The target is a carrier domain-containing protein from Actinomycetes, possibly just one domain of it.

Target sequence: MVSGPTELEHVLTRLEILLNDVWDQRPAGAATSATAPLVSLGVDSLTLALLLDKVGREFHIDWTADTPPGAASSLRSIADLVLRRDGGGATAAEA

Starting antibody Fv, numbered sequentially along each chain: VH: QVQLKQSGPGLVQPSQSLSITCTVSGFSLTNLFDHWVRQSPGKGLEWLGVILGGGRTAYNTPFTSRLSINKDNSKSQVFFKMNSLQSNDTAIYYCARSGEFFSFASAYWGQGTLVTVSA VL: DILLTQSPVILSVSPGERVSFSCRASQSISDYLHWYQQRTNGSPRLLIKYADELESGIPSRFSGSGSGTDFTLSINSVESEDIADYYCQQVNRFPFTFGAGTKLELK

Every structure and binding effect described here is predicted by computation, not measured.

Step 1 combines light Y32→L, Y50→S and F96→E. Light Y32 (CDR-L1) rests against target K54 and R57, light Y50 (CDR-L2) hydrogen-bonds to target D53 and touches R57, and light F96 (CDR-L3) contacts target L50. Is this variant a poorer binder than the starting design?

Prediction: Yes, much poorer. No reliable pose emerges. Losing three aromatic rings and placing a charge beside a leucine could each contribute. The starting sequence remains the working design.

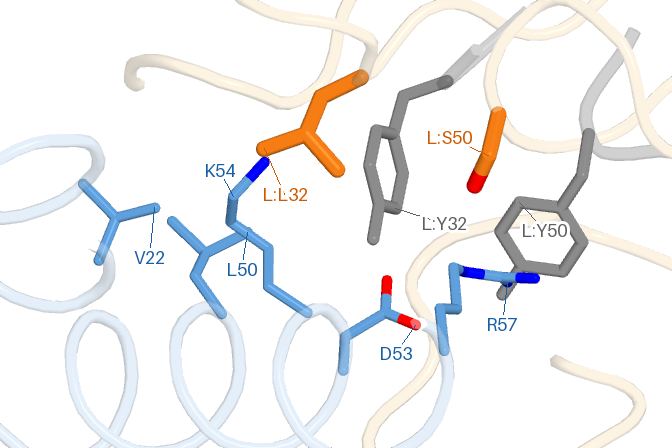
Light Y32→L and Y50→S near target L50, D53, K54 and R57, with old side chains gray, new ones orange and target residues blue. Here and below, any dashes link polar atoms that lie close in one sampled model; the text goes by what most predictions agree on, which may be fewer bonds.

Step 2 makes heavy A58→L in CDR-H2, where the alanine touches target L46. Is it true that this would leave binding unaffected?

Prediction: No, binding would drop sharply. The pose becomes uncertain, perhaps because leucine needs more room than this spot offers. The mutation is dropped.

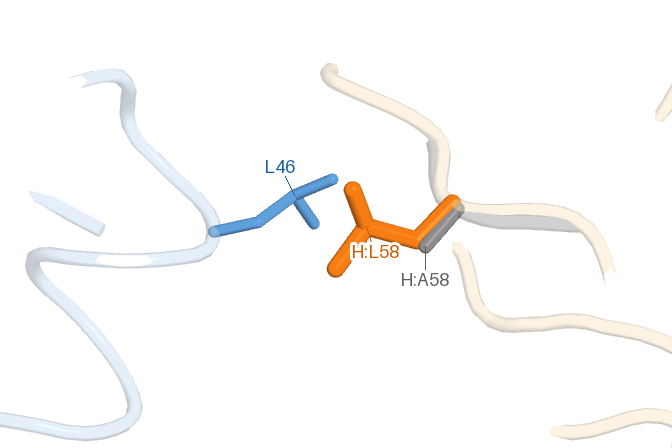
Heavy A58→L beside target L46, with the variant laid onto the earlier pose.

Step 3 pairs heavy N31→D, at a CDR-H1 position with no stable target contact, with heavy A58→G, next to target L46. True or false: this variant would outperform the working design.

Prediction: True, it would bind better. Heavy D31 also makes no lasting contact, heavy G58 only grazes target L46, and light N92 gains a backbone hydrogen bond to target K54. Less bulk may let the antibody settle closer, though neither mutation is tested alone. Both are carried forward.

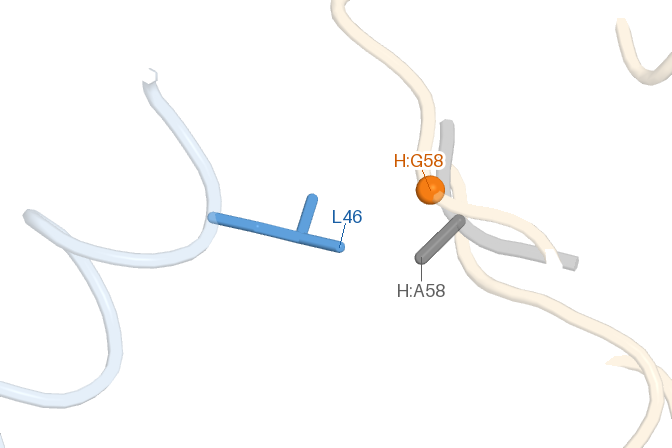
Heavy A58→G beside target L46.

Step 4 tries heavy G58→L, light E53→H and light F94→Y. The glycine grazes target L46, light E53 (CDR-L2) forms a salt bridge with target R57, and light F94 (CDR-L3) lies against target L46 and L50. What outcome would you anticipate?

Prediction: A large decline. Heavy L58 reaches target L46, but the histidine loses the salt bridge and the tyrosine loses target L50. Any of these could matter, and leucine at heavy 58 has already fared badly alone. None is kept.

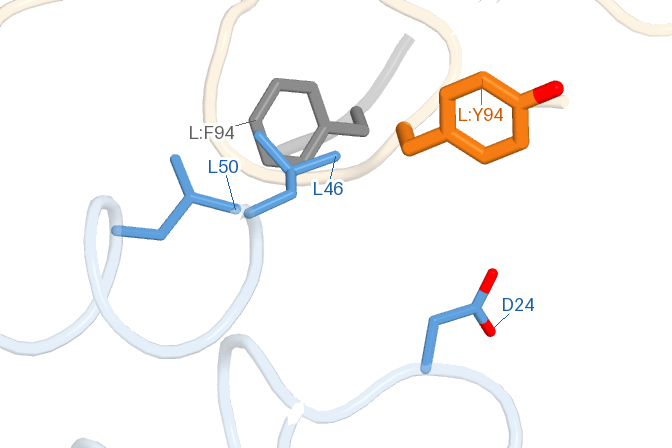
Light F94→Y near target D24, L46 and L50.

Step 5 makes light Y32→F, removing the hydroxyl from the ring that meets target K54 and R57. Is this a poorer binder than the working design?

Prediction: No, it is a better one. The ring now also touches target D53. In CDR-H3, heavy F101 gains a backbone hydrogen bond to target T64, and heavy F102 adds target A49 and P68. Shedding the hydroxyl probably allows a snugger fit across the interface. Light F32 joins the working design.

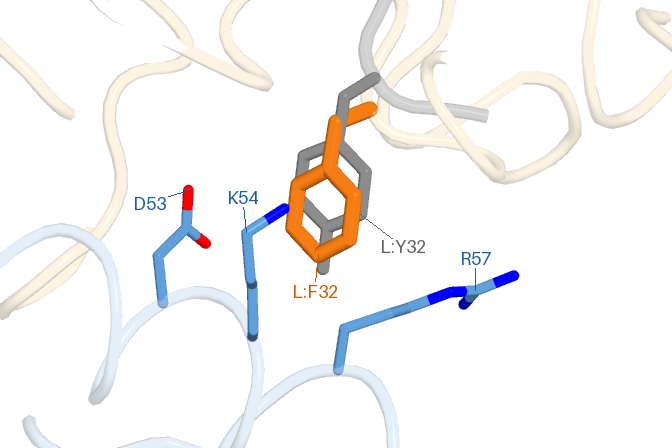
Light Y32→F with target D53, K54 and R57.

Step 6 makes light Y50→R. The tyrosine hydrogen-bonds to target D53 and lies against D53 and R57. Would binding be unaffected?

Prediction: No, it would fall steeply. The arginine loses the hydrogen bond and sits close to target R57, where the two positive charges likely repel. Heavy F104 also loses touch with target D53. The tyrosine stays.

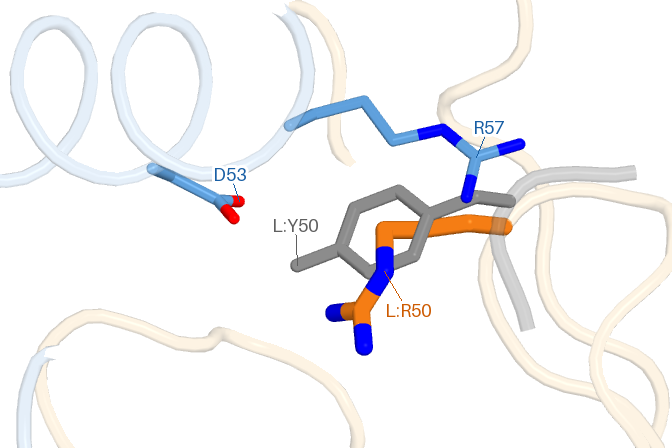
Light Y50→R with target D53 and R57.

Step 7 combines heavy G54→D, R56→K and F101→V. In CDR-H2, heavy G54 has no steady contact and heavy R56 touches target S45. Heavy F101 meets target W63 and T64, with a backbone hydrogen bond to the latter. True or false: this variant would outperform the working design.

Prediction: True, binding would improve. Heavy D54 hydrogen-bonds to target S45, while heavy K56 forms a salt bridge with target D44 and touches S45 and L46. Heavy V101 preserves the old contacts and adds target P68. The new polar pairings plausibly help, but the credit cannot be divided. All three are carried forward.

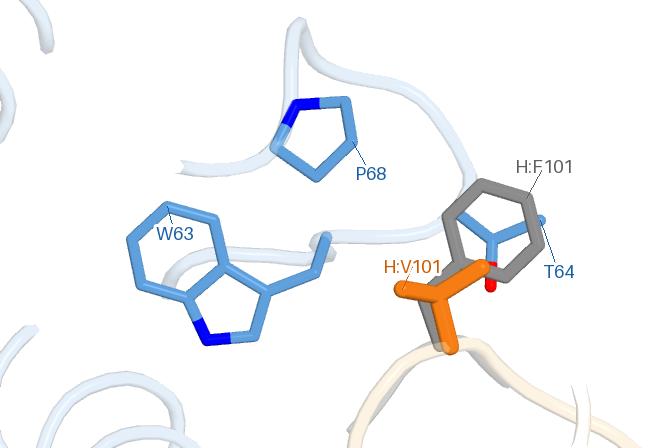
Heavy F101→V with target W63, T64 and P68.

Step 8 tries heavy L52→P, heavy F104→Y and light Y50→N. Heavy L52 (CDR-H2) contacts target S45 and L46, heavy F104 (CDR-H3) covers target A49, L50 and D53, and light Y50 hydrogen-bonds to that same D53. What would you expect?

Prediction: A large decline. Heavy Y104 gains a hydrogen bond to the backbone of target L46, but both it and light N50 lose target D53. Heavy P52 loses target S45, and the polar links from heavy D54 and K56 disappear, possibly because proline reshapes their loop. The working design is unchanged.

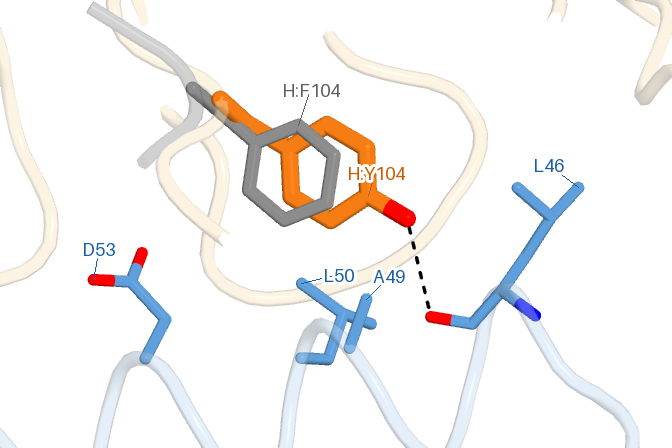
Heavy F104→Y with target L46, A49, L50 and D53.

Step 9 makes light D31→A in CDR-L1, where the aspartate forms a salt bridge with target R57. Is this a poorer binder?

Prediction: No, it is about equivalent. The alanine hardly reaches target R57, and light R93 loses a salt bridge to target D21. However, light D52 now pairs with target R57, which may compensate. The working design keeps light D31.

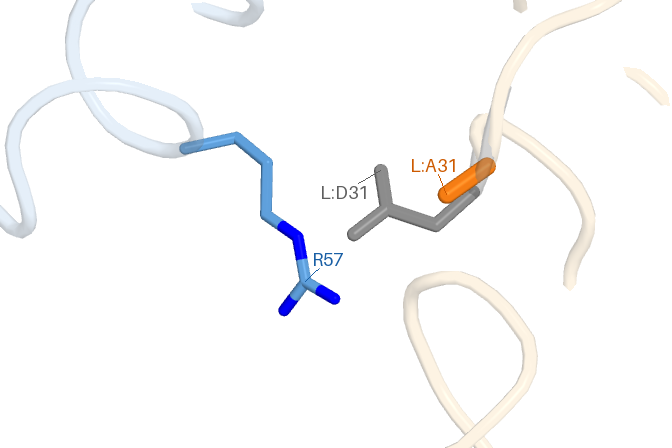
Light D31→A beside target R57.

Step 10 makes light F32→W, enlarging the ring that lies against target D53, K54 and R57. Is it true that binding would be unaffected?

Prediction: No, it would drop sharply. Tryptophan touches the same residues, so the local contacts do not explain the loss. Across the interface, heavy K56 lets go of target D44 and L46, suggesting that the larger ring shifts the whole antibody. Phenylalanine stays.

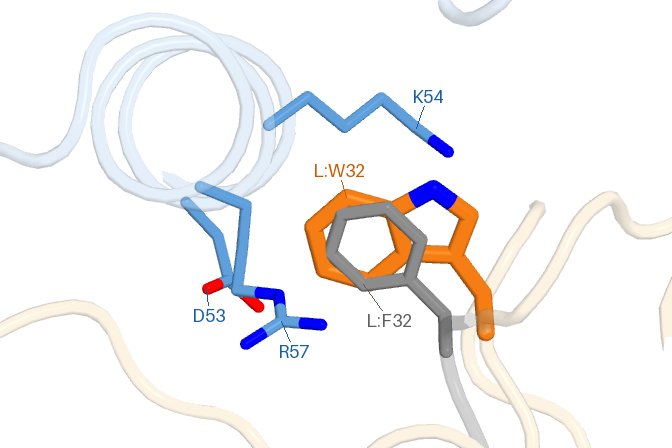
Light F32→W with target D53, K54 and R57.

Step 11 pairs heavy S103→T with light N92→P. The serine (CDR-H3) just brushes target D53, and the asparagine (CDR-L3) hydrogen-bonds to target K54, including through the backbone. True or false: this variant would outperform the working design.

Prediction: False, it would bind far worse. Threonine brushes target D53 as serine did, but proline loses the hydrogen bonds to target K54, and heavy K56 again loses target D44. Proline, with no polar side chain and a constrained backbone, is the likelier cause, though it is not isolated. Neither is kept.

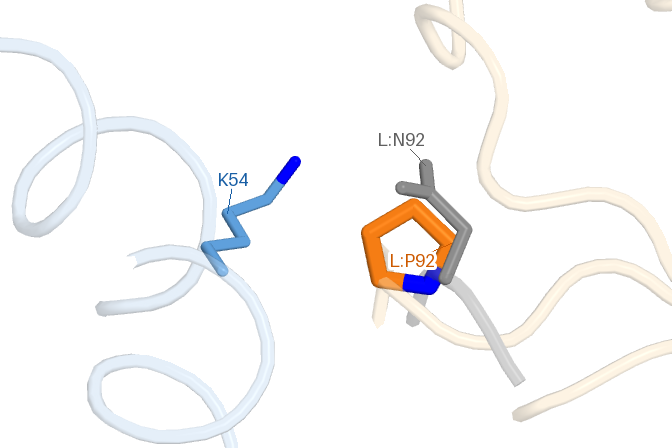
Light N92→P beside target K54.

Step 12 changes CDR-H3 with heavy V101→T, F102→Y and S103→F. The valine contacts target W63, T64 and P68, the phenylalanine sits among target A49, L52, W63 and P68, and the serine brushes target D53. What outcome would you anticipate?

Prediction: A large decline. Heavy Y102 has no stable contact, heavy F103 takes over much of its site, and heavy T101 moves to target D62. The loop appears to have shifted, and heavy D54 and K56 lose their polar links too. The set is discarded.

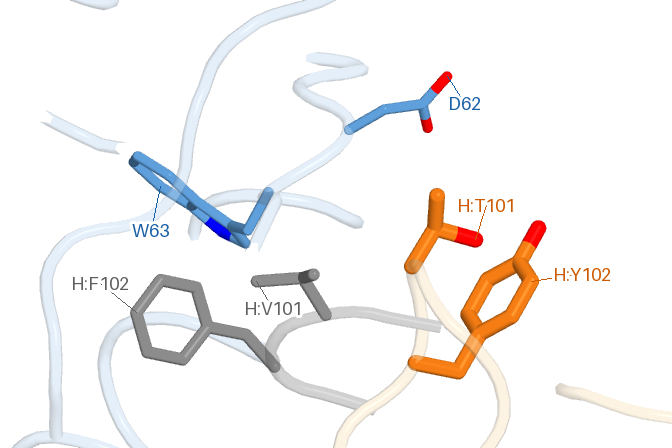
Heavy F102→Y and V101→T near target D62 and W63, with the old binder laid onto the new pose.

Step 13 makes heavy V101→T alone, at the contact with target W63, T64 and P68. Is this a poorer binder?

Prediction: No, it is roughly equivalent. Threonine resembles valine in shape and keeps the same contacts, including the backbone hydrogen bond to target T64. The previous decline therefore probably depends on the mutations at heavy 102 or 103. Valine stays.

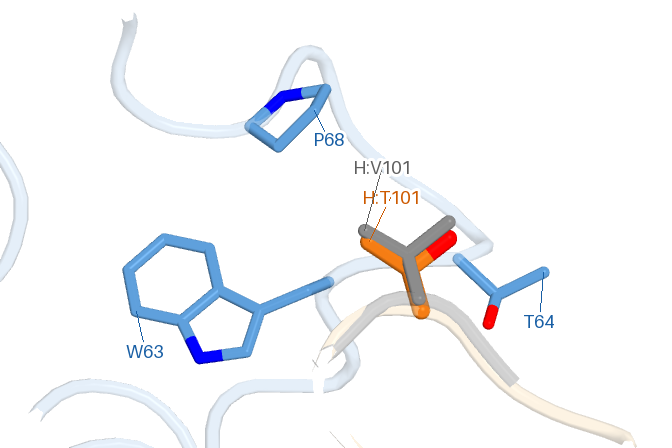
Heavy V101→T with target W63, T64 and P68.

Step 14 combines heavy F102→M, light D31→Q and light F32→R. Heavy F102 contacts target A49, L52, W63 and P68, light D31 pairs with target R57, and light F32 lies against target D53, K54 and R57. Would binding be unaffected?

Prediction: No, it would drop. Methionine loses target P68, glutamine makes no steady contact, and heavy V101 loses its backbone hydrogen bond. Light R32 forms a salt bridge with target D53 but sits near the like charge of K54. Since light 31 tolerates alanine, the two ring replacements are the stronger suspects. None is kept.

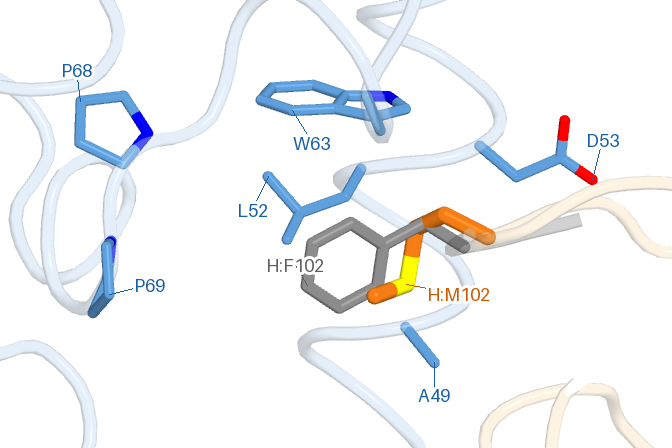
Heavy F102→M among target A49, L52, D53, W63, P68 and P69.

Step 15 tries heavy G58→F, V101→P and F104→L. The glycine grazes target L46, the valine touches target W63, T64 and P68, and the phenylalanine covers target A49, L50 and D53. True or false: this variant would outperform the working design.

Prediction: False, it would underperform badly. Heavy F58 meets target D44, S45 and L46, apparently displacing heavy K56 and its salt bridge. Proline loses target P68 and the backbone hydrogen bond to T64, and leucine retains only target L50. All three may contribute, and all are dropped.

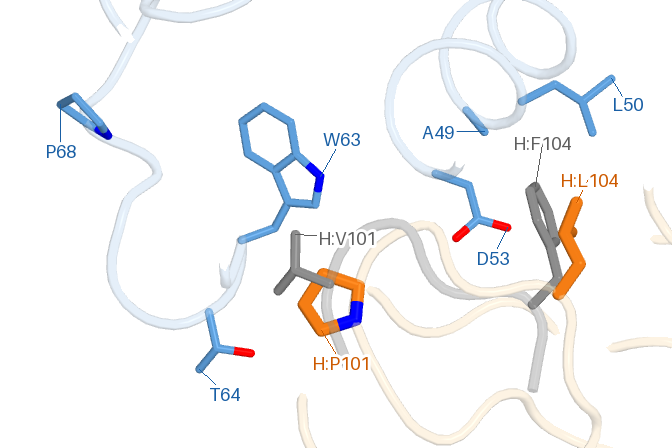
Heavy V101→P and F104→L near target A49, L50, D53, W63, T64 and P68.

Step 16 makes light D31→E, lengthening the acid that pairs with target R57. What would you expect?

Prediction: Essentially no change. Glutamate keeps the salt bridge and also rests against target R57. As with alanine, the position seems forgiving, perhaps because other acids lie nearby. Aspartate stays.

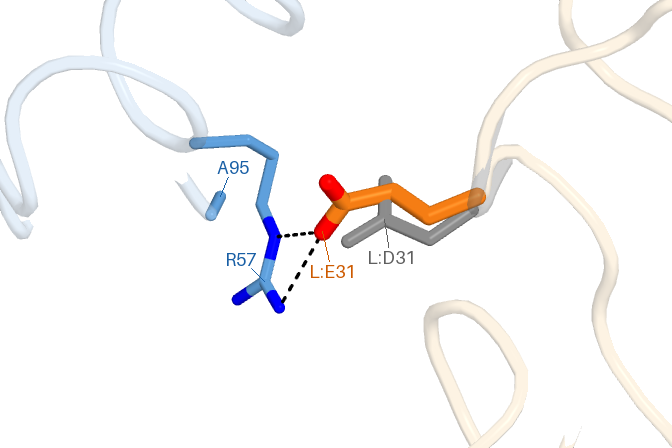
Light D31→E with target R57 and A95.

The best design overall is the one from step 7. It carries heavy N31→D, G54→D, R56→K, A58→G and F101→V with light Y32→F, and is predicted to bind far better than the start.

Final sequence: VH: QVQLKQSGPGLVQPSQSLSITCTVSGFSLTDLFDHWVRQSPGKGLEWLGVILGDGKTGYNTPFTSRLSINKDNSKSQVFFKMNSLQSNDTAIYYCARSGEVFSFASAYWGQGTLVTVSA VL: DILLTQSPVILSVSPGERVSFSCRASQSISDFLHWYQQRTNGSPRLLIKYADELESGIPSRFSGSGSGTDFTLSINSVESEDIADYYCQQVNRFPFTFGAGTKLELK

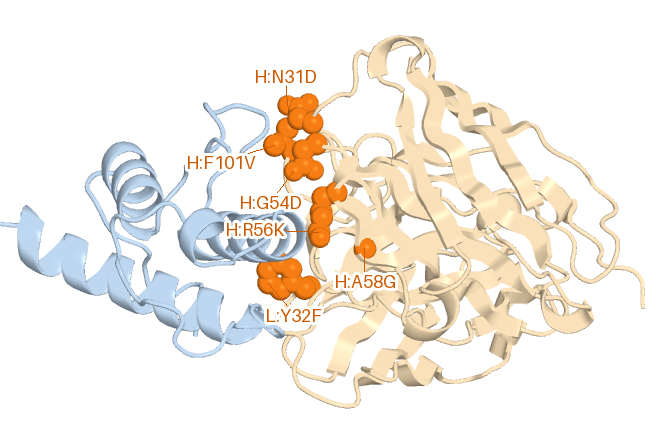
The final complex, with the target pale blue, the binder pale orange and side chains that differ from the start as orange spheres.

The predictions favor a hydrophobic center over target L46, A49, L50, L52 and W63, supplied by heavy F33, L52, F102 and F104 and light F94 and F96. Beside target D53, K54 and R57, they favor phenylalanine at light 32 over tyrosine or tryptophan, along with hydrogen bonds from light Y50 and N92. Heavy 101 suits a small branched side chain, either valine or threonine, and heavy 58 does best kept very small.

Around that center, the favored design matches the target's polar groups: heavy D54 with target S45, heavy K56 with target D44, light R93 with target D21 and D24, and light-chain acids with target R57, although light D31 itself is dispensable. The predictions argue against bulk at heavy 58 and positive charge next to target K54 or R57. Prolines in the contact loops and replacements of the central phenylalanines also accompany predicted losses, though these are only tested in combination.